Reshaping a nanobody against the toxin ParE1/3/4

The starting design is a 117-residue nanobody that sits against a mostly helical surface of the toxin ParE1/3/4 from Rhodobacterales. All the structures and binding effects described here come from computer prediction, not laboratory measurement.

The target sequence: MRLRPRARADLLAIRDWGTERWGEDRAKEFLEGLIEAIERLEAHPEMGRPREAFGAGLRSIRHRGYVIFYEIDGGRPVIVAVIHERRNLAALQFGDALESE

The starting nanobody: QVQLQESGGGLVQPGGSLRLSCAASGFTVSDNPMRWYRQAPGEEREFVAFIFEIVGFTNYADSVKGRFTISRDNGKNTLYLQMNSLKPEDTAVYFCVARTPGGSLSWGQGTQVTVSS

Residues are numbered sequentially along each chain, not by an antibody scheme. In the nanobody's first binding loop, CDR1, Pro33 rests on the target's Met1, Ile35 and Glu39, and Arg35 forms a salt bridge with that glutamate. CDR2 lays Phe50, Phe52, Val55 and Phe57 across a partly hydrophobic patch that includes the target's Leu3, Leu11, Leu31 and Ile35. CDR3 reaches the target's Glu39 and Arg76. Each step modifies the best design so far, and only improvements carry forward.

The first step changes asparagine 59 to histidine and glycine 103 to leucine, and the prediction places the pair far below the starting design. His59 keeps the hydrogen bond to the target's Glu32 but loses contact with its Lys28. Gly103 only grazes the target's Glu42 and Ala43, and leucine finds no stable partner. Either substitution could be responsible.

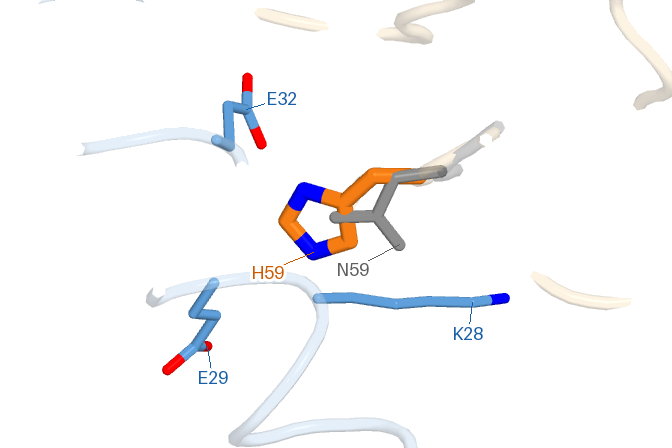
Asparagine 59 (gray) to histidine (orange), with the target's Lys28, Glu29 and Glu32 in blue. Each close-up shows one of several predicted models, with close polar atoms joined by dashes; the discussion ignores those that don't recur across predictions.

With valine 55 to tyrosine, predicted affinity falls sharply. Valine lies against the target's Leu11 and makes a backbone hydrogen bond to its Arg15, whereas the tyrosine variant cannot be placed reliably. The ring may be too large for this spot.

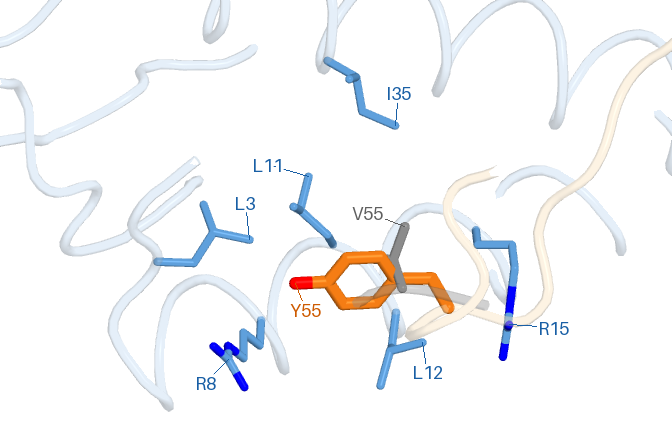
Valine 55 to tyrosine, with target residues including Leu11, Leu12 and Arg15.

Next come asparagine 32 to histidine and phenylalanine 57 to tyrosine, and modelled binding is much weaker. Asn32 normally hydrogen-bonds to the backbone of the target's Met1, while Phe57 covers the target's Lys28, Leu31 and Glu32. The new complex is too uncertain to show which site suffers.

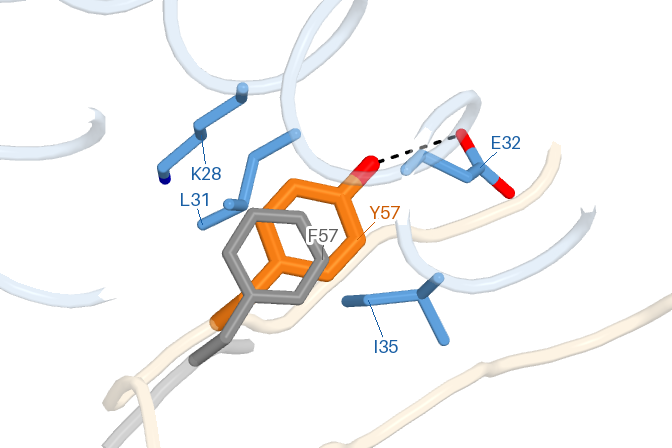
Phenylalanine 57 to tyrosine, beside the target's Lys28, Leu31, Glu32 and Ile35.

Changing phenylalanine 50 to leucine and isoleucine 54 to proline is expected to raise affinity. Leu50 stays on the target's Glu32 but leaves its Ile35, which the binder's Phe57 now reaches. Pro54 only brushes the target's Leu3 and Arg8, where isoleucine had closer contact and a backbone hydrogen bond with that arginine. Proline may stiffen the loop, or leucine may let its neighbors settle, but the effects cannot be separated. Both substitutions carry forward.

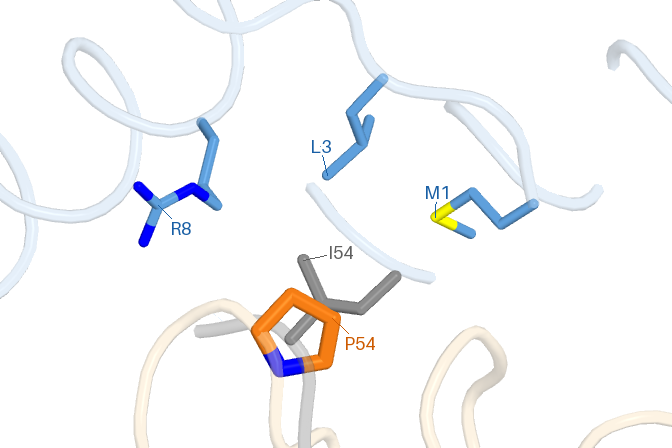
Isoleucine 54 to proline, near the target's Met1, Leu3 and Arg8.

Let's talk about arginine 35 to leucine with glycine 56 to tyrosine. Together they badly hurt predicted binding, leaving no dependable arrangement of the complex. Leucine cannot form the salt bridge to the target's Glu39, and tyrosine adds bulk where glycine skims the target's Arg15. Either could explain the loss.

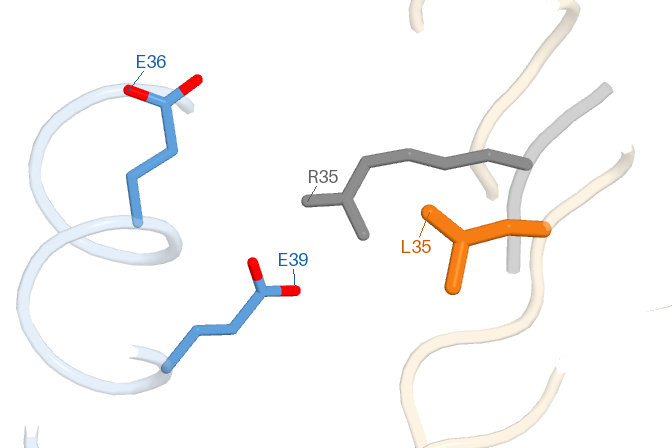
Arginine 35 to leucine, with the target's Glu36 and Glu39.

Phenylalanine 52 to leucine is computed to rank far below the best design so far. The ring touches the target's Met1, Leu3 and Ile35, and leucine no longer reaches Leu3. A salt bridge from the binder's Arg99 to the target's Glu39 also disappears. Leucine seems to underfill the site.

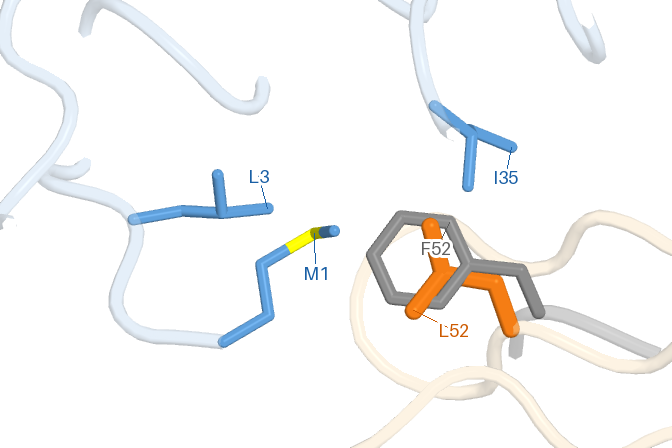
Phenylalanine 52 to leucine, with the target's Met1, Leu3 and Ile35.

Predicted affinity also drops steeply for phenylalanine 52 to glycine. No trustworthy binding arrangement emerges, plausibly because there is no side chain left to cover the target's hydrophobic patch.

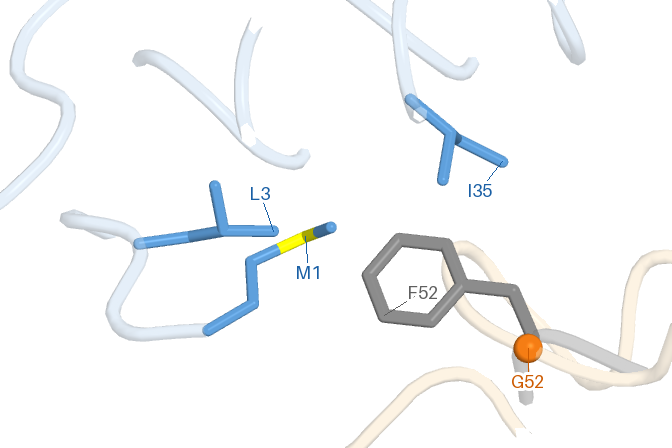
Phenylalanine 52 to glycine, beside the target's Met1, Leu3 and Ile35.

For phenylalanine 52 to isoleucine, modelled binding is again much weaker, and the nanobody's placement is uncertain. Isoleucine is hydrophobic too, which suggests that the ring's size or flat shape matters.

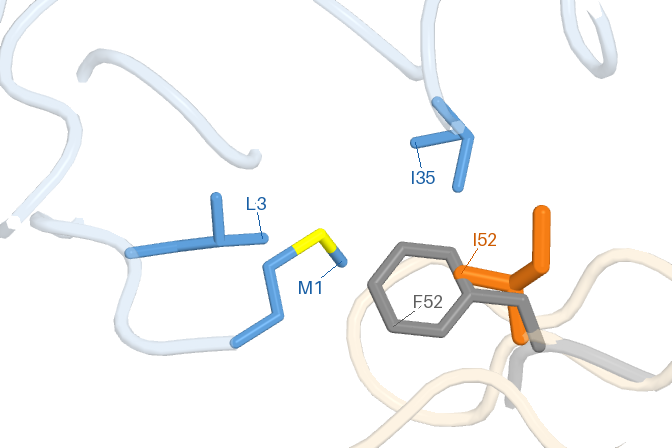
Phenylalanine 52 to isoleucine, near the target's Met1, Leu3 and Ile35.

Phenylalanine 57 to tyrosine, now on its own, is expected to lower affinity greatly. Tyrosine keeps the ring's contacts and adds hydrogen bonds to the target's Glu32 and Lys28 backbone. Elsewhere, though, the binder's Asn59 leaves that lysine, and its Arg99 loses the salt bridge to the target's Glu39. Accommodating the hydroxyl may cost more than the new bonds return.

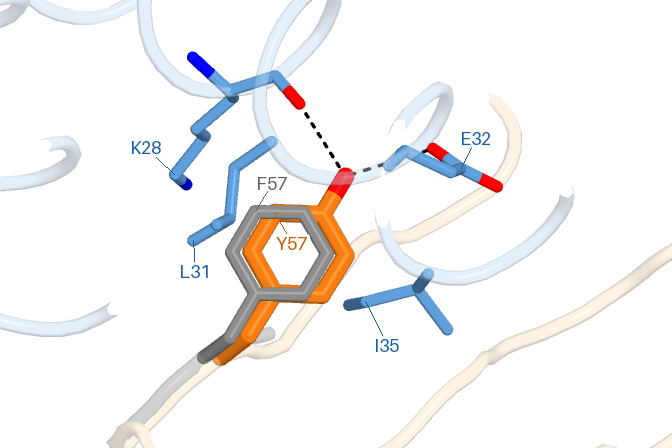
Phenylalanine 57 to tyrosine, with the target's Lys28, Leu31, Glu32 and Ile35.

Consider valine 55 to isoleucine. It helps predicted binding. Isoleucine retains valine's contacts with the target's Leu11 and Leu12 and the backbone hydrogen bond to Arg15, and extends to the target's Leu31. One extra carbon appears to suit a leucine-lined space that tyrosine may overfill. Ile55 carries forward.

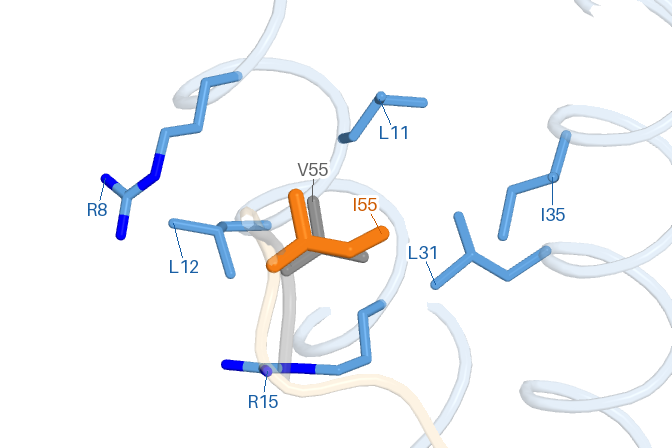
Valine 55 to isoleucine, with target residues including Leu11, Leu12, Arg15 and Leu31.

The prediction for phenylalanine 52 to isoleucine plus threonine 58 to valine puts it far below the best design so far. Val58 preserves the backbone hydrogen bond to the target's Lys28, but Ile52 touches only the target's Ile35. The binder's Pro33 and Phe57 both leave that residue, and its Ile55 loses the bond to the target's Arg15. A backbone hydrogen bond gained between the binder's Asp31 and the target's Met1 does not compensate.

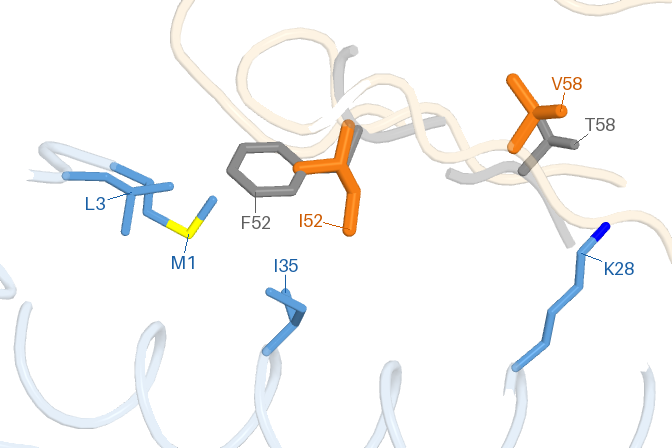
Phenylalanine 52 to isoleucine and threonine 58 to valine, with the target's Met1, Leu3, Lys28 and Ile35.

With proline 101 to glutamine, predicted affinity is roughly maintained. Either side chain leans on the target's Arg76, and gaining the binder's Asp31 backbone bond brings no clear benefit. Proline stays.

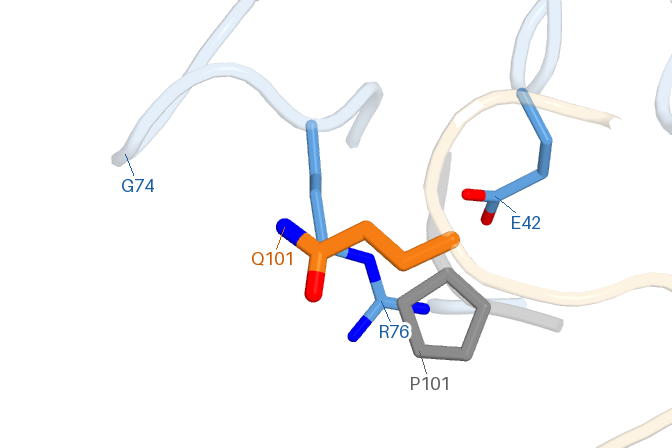
Proline 101 to glutamine, near the target's Glu42, Gly74 and Arg76.

Phenylalanine 52 to isoleucine is then assessed alone in the design carrying Ile55, and computed binding is far weaker. Ile52 loses the target's Met1 and Leu3, and the binder's Phe57 slips off the target's Ile35, although the Asp31 bond appears again. This substitution is thus enough for a large loss without any change at position 58.

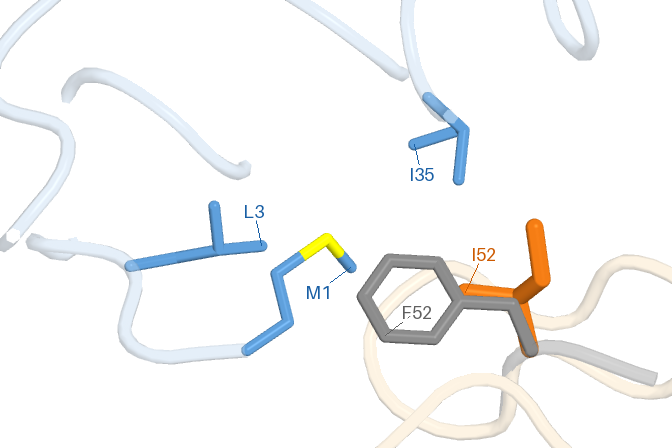
Phenylalanine 52 to isoleucine, with the target's Met1, Leu3 and Ile35.

Combining phenylalanine 52 to aspartate with glycine 102 to threonine is expected to lower affinity severely, and it yields no reliable complex. A charge against the hydrophobic patch is a likely cause, but threonine could also contribute, since it adds bulk where glycine lightly meets the target's Glu42 and Ala43.

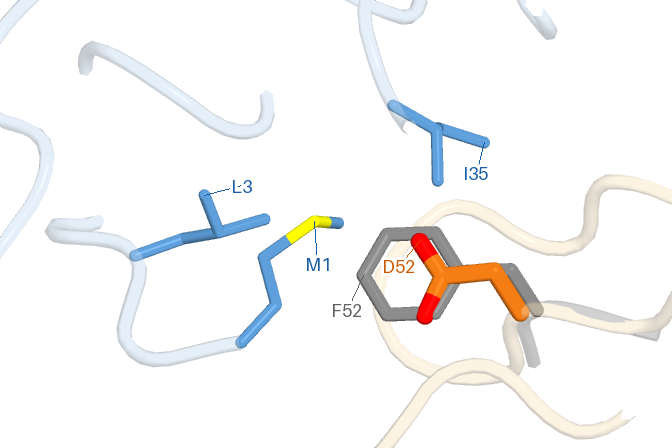
Phenylalanine 52 to aspartate, beside the target's Met1, Leu3 and Ile35.

Now take proline 33 to glutamine. It hurts predicted binding a great deal. Glutamine keeps the target's Glu39 but gives up its Met1 and Ile35. The binder's Asn32 and Asn59 lose their holds on the target's Met1 and Lys28, respectively, while its Asp31 and Pro54 gain contacts. Proline's compact, nonpolar ring probably fits this surface better and may help shape the loop.

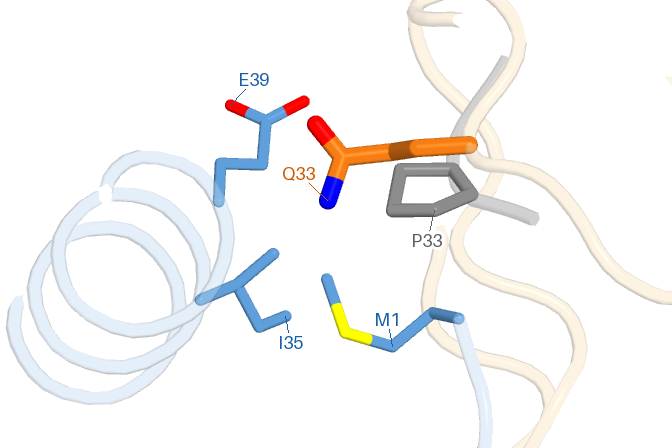
Proline 33 to glutamine, with the target's Met1, Ile35 and Glu39.

Phenylalanine 57 to leucine is computed to rank above the best design so far. Leucine stays against the target's Lys28 and Leu31 but releases its Glu32 and Ile35, and the binder's Ile55 no longer meets Leu31. These lost contacts do not explain the gain, though a smaller nonpolar side chain may fit with less strain. Leu57 carries forward.

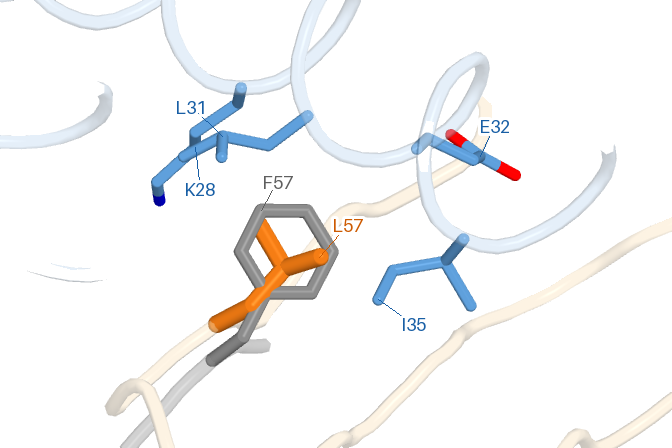
Phenylalanine 57 to leucine, with the target's Lys28, Leu31, Glu32 and Ile35.

For proline 101 to isoleucine, predicted affinity holds about level. As with glutamine, contact with the target's Arg76 persists and the binder's Asp31 bond appears, suggesting a tolerant position. Proline is retained.

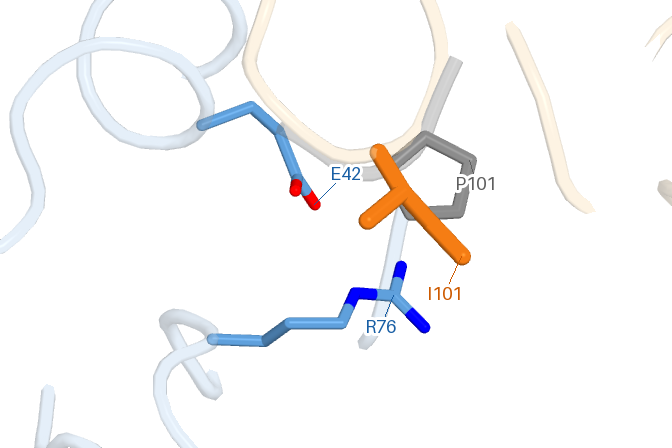
Proline 101 to isoleucine, near the target's Glu42 and Arg76.

The best design overall carries Leu50, Pro54, Ile55 and Leu57, all in CDR2. It is predicted to bind far better than the start, and its interface is modelled with confidence.

The final nanobody: QVQLQESGGGLVQPGGSLRLSCAASGFTVSDNPMRWYRQAPGEEREFVALIFEPIGLTNYADSVKGRFTISRDNGKNTLYLQMNSLKPEDTAVYFCVARTPGGSLSWGQGTQVTVSS

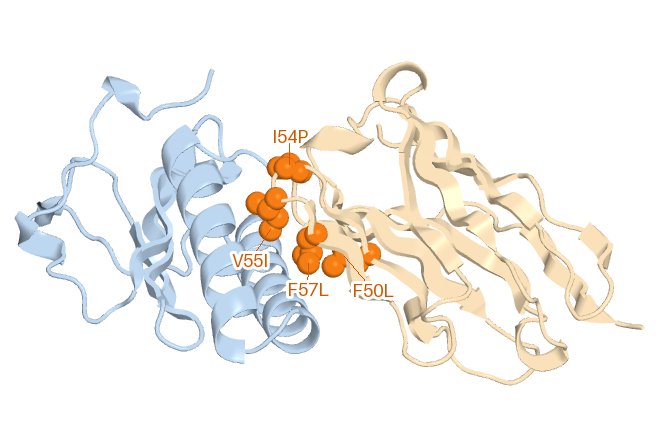
The whole final complex, with the target in pale blue, the binder in pale orange and the side chains that differ from the start as orange spheres.

Against this target, the predictions favor a closely fitted hydrophobic center. The binder's Phe52 covers the target's Met1, Leu3 and Ile35, with Pro33 alongside, and no tested replacement for either comes close. Medium-sized aliphatic side chains do best nearby: isoleucine at 55 against the target's Leu11 and Leu12, and leucine at 57 against its Lys28 and Leu31. Leu50 and Pro54 are favored as a pair, while position 101 accepts polar or nonpolar residues.

Around that center, the model has salt bridges from the binder's Arg35 and Lys65 to the target's Glu39 and Asp25, and hydrogen bonds from the binder's Asn32 and Asn59 to the target's Met1 and Glu32. These look worth preserving, although none is tested in isolation. The predictions argue against losing the ring at 52, placing glutamine at 33, or putting tyrosine at 55 or 57, even where it adds hydrogen bonds.